Engineer: A histidine sits at the heart of this site on a diguanylate cyclase from an Actinomycetota bacterium.

The target sequence is: MSQMDGIFSHDGVKDVLTHCASPPFFYQSLNREIALSERKGHIFSLIRIVLNMSSDYEVKIIEFSHVLRNLTRDEDLVARLGELEFTILLRGEEREAATFRKRIALHYENEIIRGISQVTVVPGEGALEILNRLDAEDLLSLS

The starting nanobody is: DVQLQASGGGSVQAGGSLRLSCVASQNVSSFFSMGWYRQVPGSQRERVALIFPNGIIYAGSVEGRFTISRDNAKNSIYLQMNNLKPEDSAVYYCRAIGDTAYWGQGTQVTVSS

Co-folded model of the target and the binder:
Amino acid sequence: MSQMDGIFSHDGVKDVLTHCASPPFFYQSLNREIALSERKGHIFSLIRIVLNMSSDYEVKIIEFSHVLRNLTRDEDLVARLGELEFTILLRGEEREAATFRKRIALHYENEIIRGISQVTVVPGEGALEILNRLDAEDLLSLS
Amino acid sequence: DVQLQASGGGSVQAGGSLRLSCVASQNVSSFFSMGWYRQVPGSQRERVALIFPNGIIYAGSVEGRFTISRDNAKNSIYLQMNNLKPEDSAVYYCRAIGDTAYWGQGTQVTVSS
Repeated sequence: MSQMDGIFSHDGVKDVLTHCASPPFFYQSLNREIALSERKGHIFSLIRIVLNMSSDYEVKIIEFSHVLRNLTRDEDLVARLGELEFTILLRGEEREAATFRKRIALHYENEIIRGISQVTVVPGEGALEILNRLDAEDLLSLS
Repeated sequence: DVQLQASGGGSVQAGGSLRLSCVASQNVSSFFSMGWYRQVPGSQRERVALIFPNGIIYAGSVEGRFTISRDNAKNSIYLQMNNLKPEDSAVYYCRAIGDTAYWGQGTQVTVSS
């Protein structure tokens, strides 16, 4: 079993440690959002957040995940995609994503966050293309 | 300009209780979040509790002993601190996050053995 019980037996869509969306659920949601964007012209952004490693990182990622979920709307999705990595599917364009980044920075004055990057969907872009752009974006420090 | 006024600090024996209050100069419902932080001299400020429109978060060291609450009619948040321990001694700060972060002045809490 991974580090958590229950999620594989009941849900399989959420990370048991943080209760954020799992990678498979995130990728499924991203594909749906891309299709909706192409049909309806809706704009969305991805925000990638990488945390610093620390001796108590599990406690810190749990707290961080709670803050993220309280800062996002029902239509947004918070996913944990790596040990110290979160990605948010945010319904909004570049300005809304930048506003969200500012809210995170106001809640975290210490250097728990290594960096944040963002991309906004481009028409015709598939999931692999937008994820590759996100991975290629420089992580910007909060401080 | 947002003003936050924290009060309710003082001295108490271990095991005792205190209730902190923070009065804002505007509607507390207009902030994205409010909360309490504490600082011991020589250390970084530590987040104690946050209150959001839809949720509350506590630091692990205070969970079960402290309760944050909001009273919109009085433009206030509170921190009920029960079963206080000497390690809870600190200056406590109220904070609100809107278009920027706003800090109140600190109120001293001292817990004796």

Numbering sequentially along each chain, how does the binder meet that histidine?

Analyst: Binder Ser33, Arg47 and Ile97 surround target His107, while binder CDR2 rests against a neighboring helix. The structures are modeled, so every binding effect here is a prediction rather than a measurement.

Engineer: The first variant changes the binder by F32K, S33N and I57V. Phe32 lies against target Arg103, Ser33 hydrogen-bonds to target His107, and Ile57 covers target His66 and Val67. Would it lose grip?

Analyst: Yes, its predicted grip loosens greatly, so the start remains the running best. No reliable binding geometry emerges, leaving the responsible change unclear.

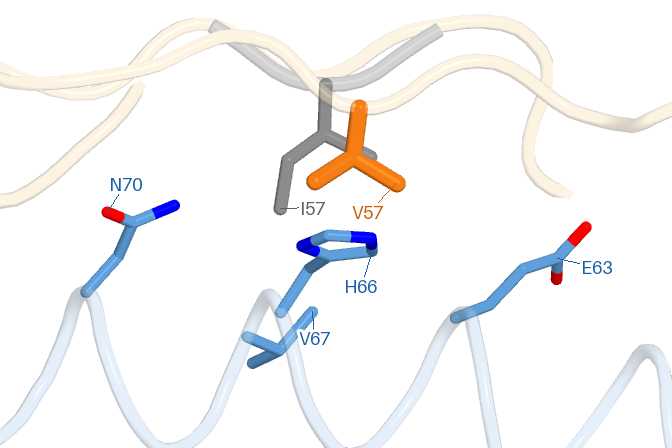
I57V near target His66 and Val67, with the old side chain gray, the new one orange and target residues blue. Throughout, dashed lines are the polar contacts of just the one model drawn; the discussion ignores those that don't recur across predictions.

Engineer: In CDR3, Arg95 hydrogen-bonds to target Leu106's backbone and pairs with target Glu109. Ile97 contacts target Leu106 and His107, and Thr100 grazes that leucine. Is binding gained or reduced with R95K, I97T and T100I?

Analyst: Neither; predicted binding is about the same, and the start stays. Lys95 keeps the backbone bond without the salt bridge, while Thr97 and Ile100 retain their predecessors' contacts. That bridge may be dispensable.

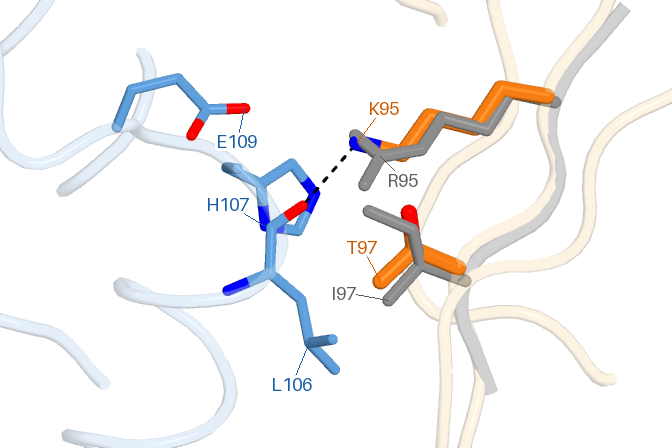
I97T and R95K beside target Leu106, His107 and Glu109.

Engineer: Gly55 brushes target Asn70, while Arg95 and Thr100 meet target Leu106. Do G55K, R95G and T100N weaken or strengthen the association?

Analyst: They weaken it sharply in the prediction, with no dependable placement. Glycine cannot make Arg95's side-chain bonds, and lysine may strain the CDR2 turn, but these effects aren't separated.

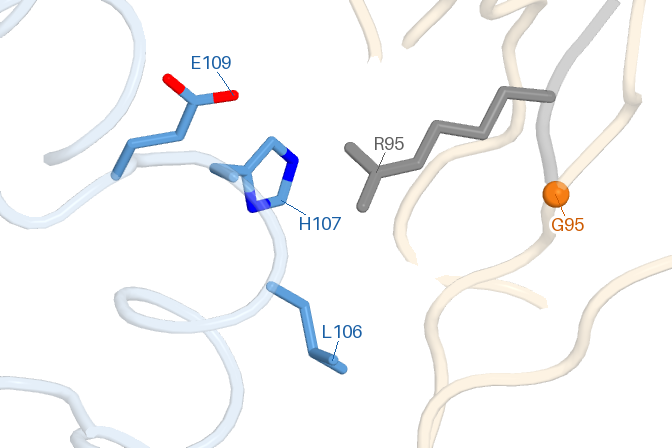
R95G near target Leu106, His107 and Glu109.

Engineer: Classify F32I, I57V and G98R. Phe32 meets target Arg103, Ile57 meets target His66 and Val67, and Gly98 skims target Leu106.

Analyst: Predicted binding is increased, and all three changes enter the running best. Ile32 and Val57 keep the same partners, and Arg98 still only skims the leucine. Smaller hydrophobic side chains may fit more comfortably, though the contacts don't explain the gain.

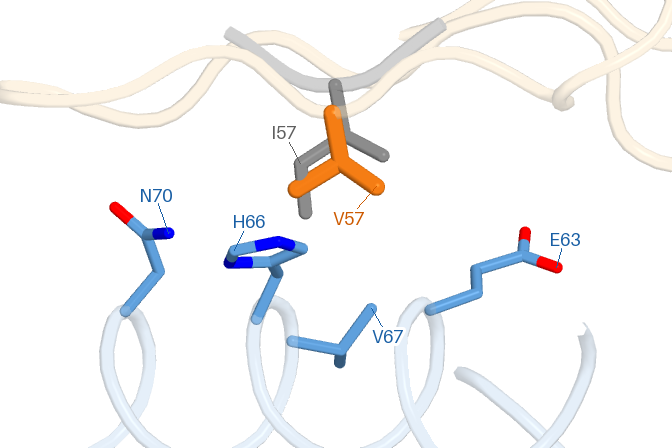
I57V among target Glu63, His66, Val67 and Asn70.

Engineer: Leu50 lightly touches target Val67 and His107, while Asn54 and Gly55 brush target Asn70. Is a variant with L50F, N54W and G55K worth synthesizing for tighter binding?

Analyst: No, it is predicted to bind far worse and cannot be placed reliably. Three larger side chains may crowd CDR2 against the helix.

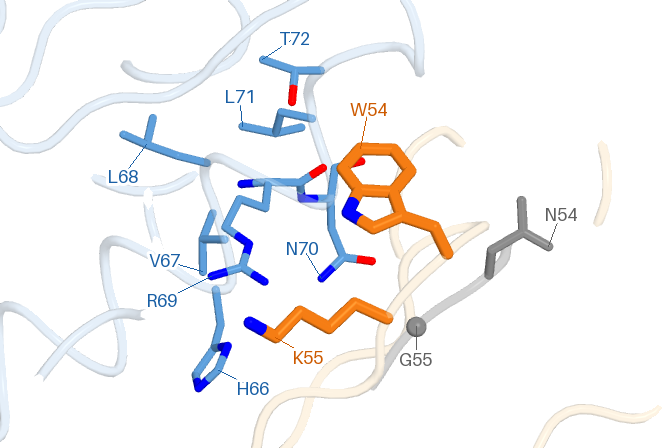
N54W and G55K, overlaid on the earlier design's pose, near target Arg69, Asn70 and Leu71.

Engineer: Ile32 rests on target Arg103, Arg95 bonds to target Leu106 and Glu109, and Ala101 grazes that leucine. Would I32W, R95I and A101Y cost grip?

Analyst: Yes, the modeled grip loosens severely, leaving no trustworthy arrangement. Isoleucine cannot supply Arg95's hydrogen bond, and the added rings may be too bulky.

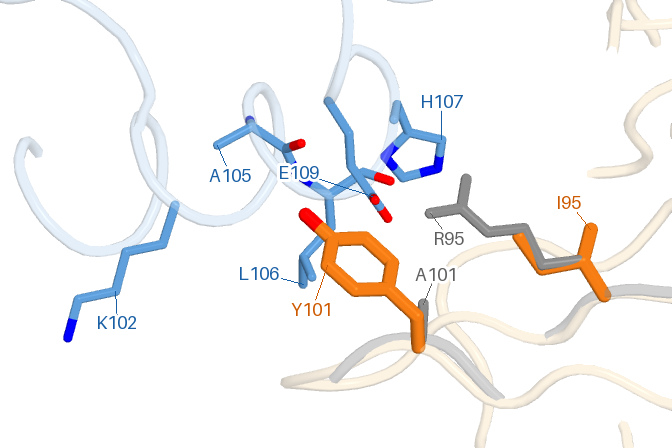
A101Y and R95I, overlaid on the earlier design's pose, near target Lys102, Leu106 and Glu109.

Engineer: Phe52 now nestles among target Val67, Asn70, Leu71 and His107, with Arg95 still holding target Leu106 and Glu109. Is binding gained or reduced with F52V and R95I?

Analyst: Reduced, in the prediction. The binder sits differently, with Val52 just reaching target Val16 and Leu17, and Ile95 against target Val59. Losing both the ring and the arginine plausibly unseats it.

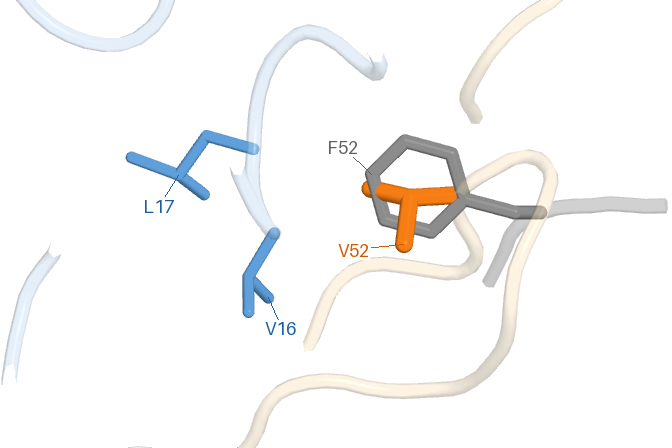
F52V near target Val16 and Leu17, with the old binder overlaid on the new pose.

Engineer: F52W, V57L and R95H alter those same two residues plus Val57, which covers target His66 and Val67. Does the association weaken or strengthen?

Analyst: It is predicted to weaken. Trp52 lacks the contacts with target Leu71 and His107, Leu57 shifts to target Glu63, and His95 finds no steady partner. Binder Arg47 also releases target Tyr108, and Ser33 loses packing against target His107. Extra bulk may be prying the surfaces apart.

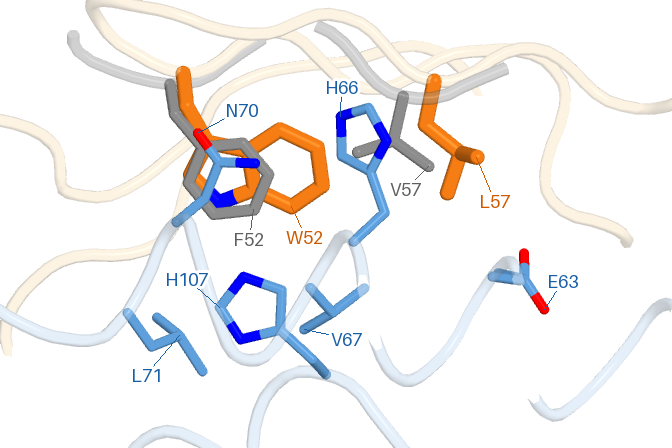
F52W and V57L near target Glu63, Val67, Asn70 and His107.

Engineer: Ile56 has no consistent target contact, and Ala101 only grazes target Leu106. How would you classify I56P with A101G?

Analyst: Predicted binding is essentially unchanged, so neither is kept. Pro56 and Gly101 remain peripheral. Ser33's packing on target His107 and Arg95's bridge to target Glu109 disappear, again suggesting that bridge matters little.

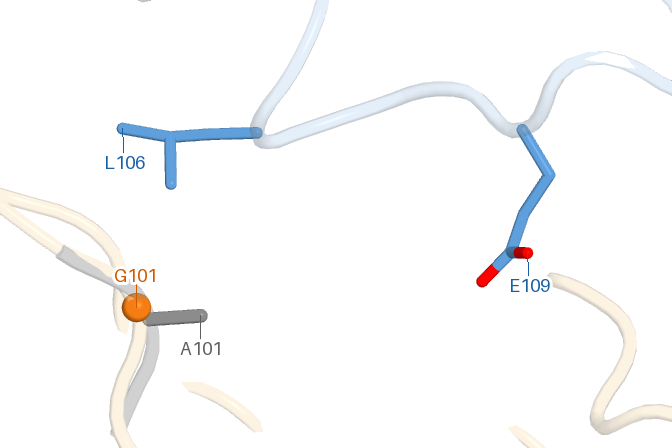
A101G beside target Leu106 and Glu109.

Engineer: Val28 has no steady target partner, and Asn54 brushes target Asn70. Is V28I with N54K worth synthesizing?

Analyst: Yes, likely: predicted binding improves, and both join the running best. Lys54 hydrogen-bonds to the backbones of target Arg69 and Thr72 and forms a salt bridge with target Asp74. Binder Gly55 gains a backbone bond to target Asn70, while Arg95 loses its bridge. Ile28 stays uninvolved, so lysine's reach and positive charge are the likelier cause, although N54K isn't tested alone.

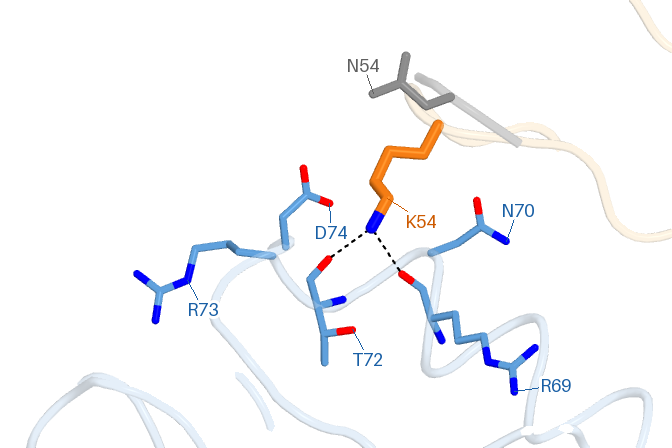
N54K near target Arg69, Thr72 and Asp74.

Engineer: Take F52S, K54D and A101I. Phe52 spans target Val67, Asn70, Leu71 and His107, Lys54 pairs with target Asp74, and Ala101 skims target Leu106. Would the binder lose grip?

Analyst: Yes, its computed grip loosens drastically, with no credible placement. Serine probably leaves the hydrophobic patch uncovered, and aspartate may repel target Asp74.

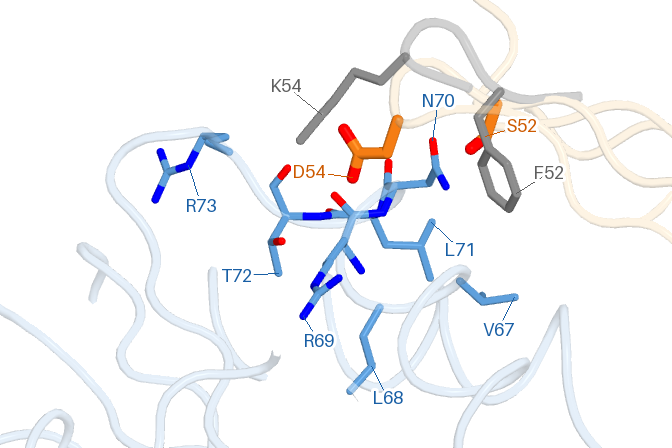
K54D and F52S, overlaid on the earlier design's pose, near target Val67, Arg69, Leu71 and Thr72.

Engineer: Ser33 hydrogen-bonds to target His107, and Val57 now contacts target Glu63, His66 and Val67. Is binding gained or reduced with S33G and V57A?

Analyst: Greatly reduced, by prediction, and the complex is poorly defined. Trimming both removes a hydroxyl and some nonpolar surface; either loss could matter.

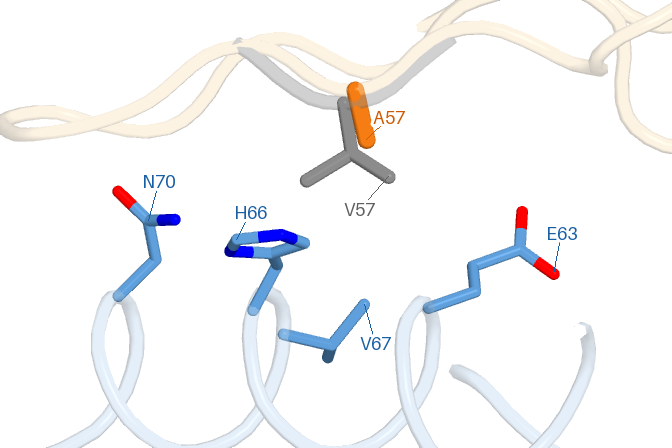
V57A, overlaid on the earlier design's pose, near target Glu63, His66 and Val67.

Engineer: Phe52 covers the patch around target Leu71, and Thr100 grazes target Leu106. Do F52R and T100V weaken or strengthen the association?

Analyst: They weaken the modeled association greatly, leaving no convincing fit. A charge on that largely nonpolar patch is the likelier problem.

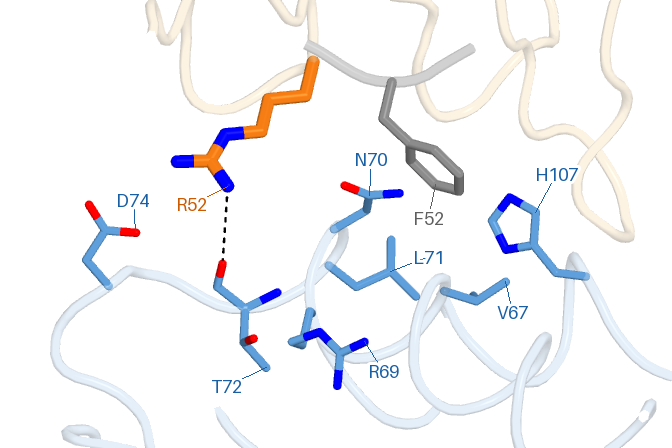
F52R near target Val67, Asn70, Leu71 and His107.

Engineer: Classify F52V with I56F. Phe52 occupies that same patch, and Ile56 now lightly touches target Asn70.

Analyst: Predicted binding is strongly decreased, with the binder's position uncertain. Valine is probably too short to replace the ring, though Phe56 may also interfere.

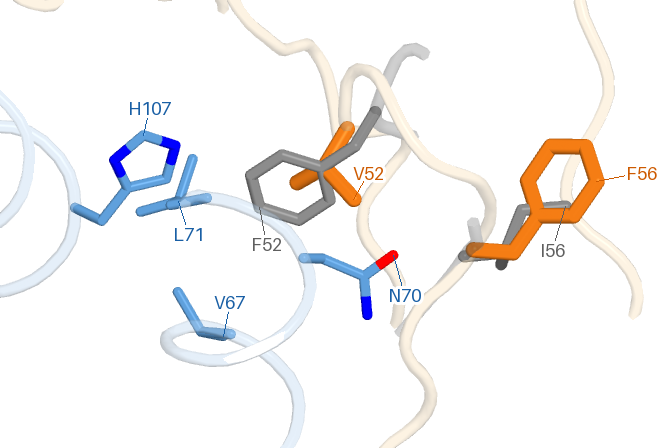
F52V and I56F near target Val67, Asn70, Leu71 and His107.

Engineer: Ser33 and Ile97 both meet target His107, and Lys54 holds the target loop at Thr72 and Asp74. Is a variant with S33R, K54V and I97V worth making?

Analyst: No, it is expected to bind far worse, and no clear geometry emerges. Valine cannot reproduce lysine's polar bonds, and arginine may crowd the histidine.

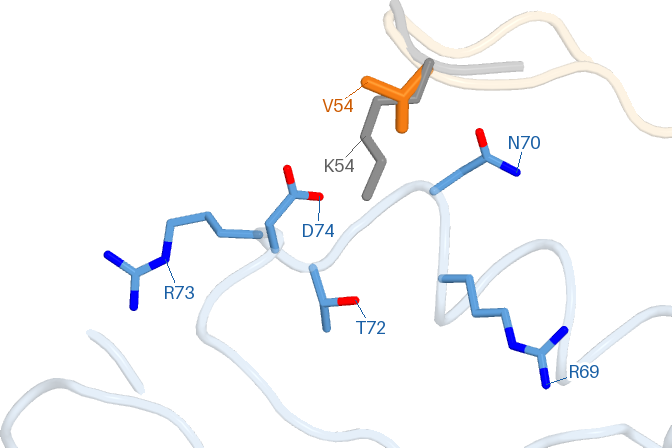
K54V, overlaid on the earlier design's pose, near target Arg69, Thr72 and Asp74.

Engineer: Phe52 lies against target Leu71 and its neighbors, and Asp99 bonds through its backbone to target Lys102. Would F52L with D99G lose grip?

Analyst: Yes, the predicted grip loosens greatly, without a reliable placement. Leucine may not match a flat ring's fit. Glycine could keep the backbone bond but might make CDR3 too flexible.

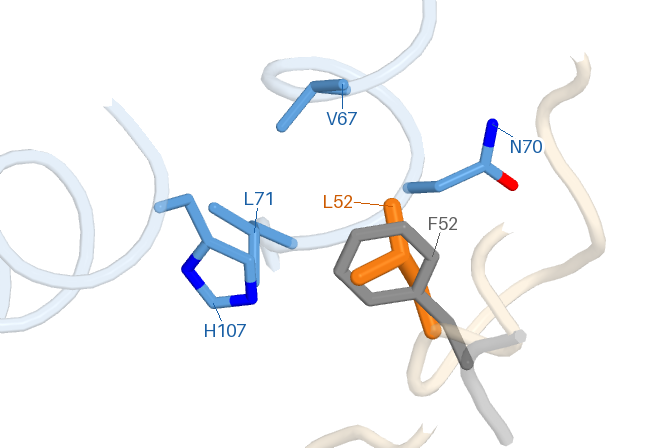
F52L near target Val67, Asn70, Leu71 and His107.

Engineer: Val57 sits on target Glu63, His66 and Val67, and Ile97 on target Leu106 and His107. Is binding gained or reduced with V57E and I97L?

Analyst: Sharply reduced in the prediction, with no dependable structure. Glu57 would bring negative charge near target Glu63, and leucine's different branching may fit poorly at 97.

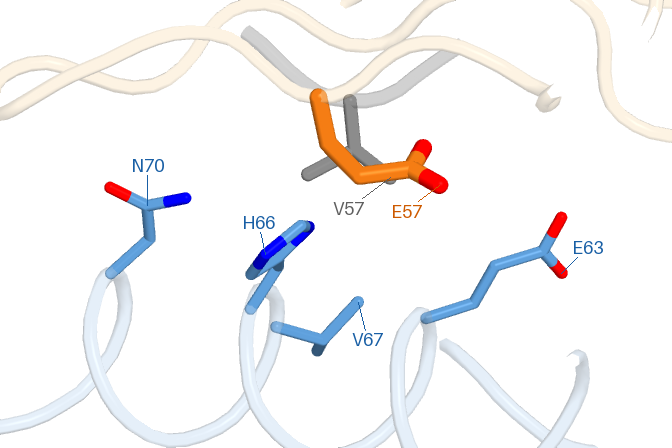
V57E near target Glu63, His66 and Val67.

Engineer: Arg95 bonds to target Leu106's backbone, and Ile97 covers that leucine and target His107. Do R95F and I97N weaken or strengthen the association?

Analyst: They are predicted to weaken it greatly. Both new residues touch target His107 but abandon Leu106. Binder Tyr37 gains a bond to the histidine's backbone, yet Arg47 loses its bond to target Tyr108, Phe52 leaves target His107, and Val57 leaves target Glu63. Releasing the leucine may shift the whole interface.

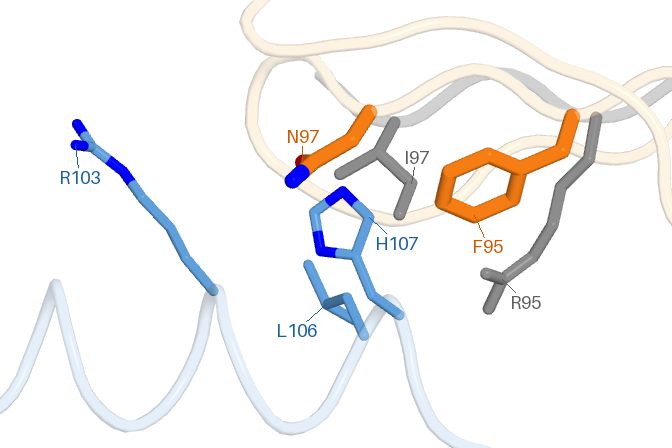
I97N and R95F near target Arg103, Leu106 and His107.

Engineer: Which design is best overall?

Analyst: The one carrying V28I, F32I, N54K, I57V and G98R. It is predicted to bind far better than the start, with a confidently modeled interface.

Its sequence is: DVQLQASGGGSVQAGGSLRLSCVASQNISSFISMGWYRQVPGSQRERVALIFPKGIVYAGSVEGRFTISRDNAKNSIYLQMNNLKPEDSAVYYCRAIRDTAYWGQGTQVTVSS

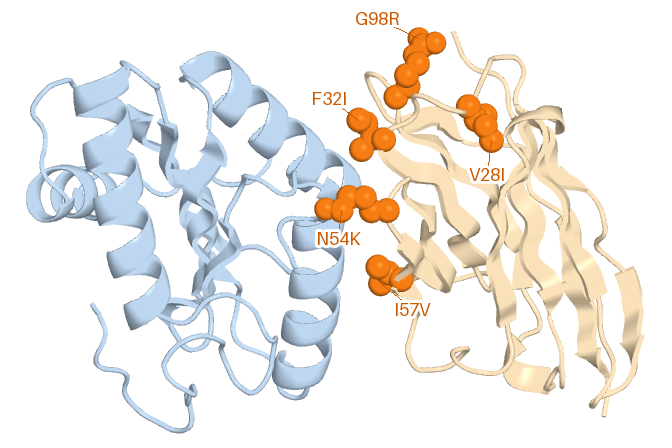
The whole final complex, with the target pale blue, the binder pale orange and side chains that differ from the start as orange spheres.

Engineer: What does this target want from a binder?

Analyst: The changes come in groups, so single-position preferences are inferences. In CDR2, the predictions favor phenylalanine at 52, bridging target Val67, Leu71 and His107, and lysine at 54, reaching target Asp74 and nearby backbone. They also favor glycine at 55 and a modest branched hydrophobic residue, such as valine, at 57.

Around target His107, they favor a small hydrogen-bonding serine at binder 33 and isoleucine at 32 and 97, with threonine tolerated at 97. Arginine or lysine at 95 supplies the bond to target Leu106's backbone, while the bridge to target Glu109 looks optional. Binder Arg47, never varied, links target Glu63, His107 and Tyr108, and Asp99's backbone holds target Lys102.

The predictions disfavor variants that replace Phe52, put acidic residues at 54 or 57, crowd the CDR2 turn, shrink 33 and 57 together, or remove the long hydrogen-bond donor at 95.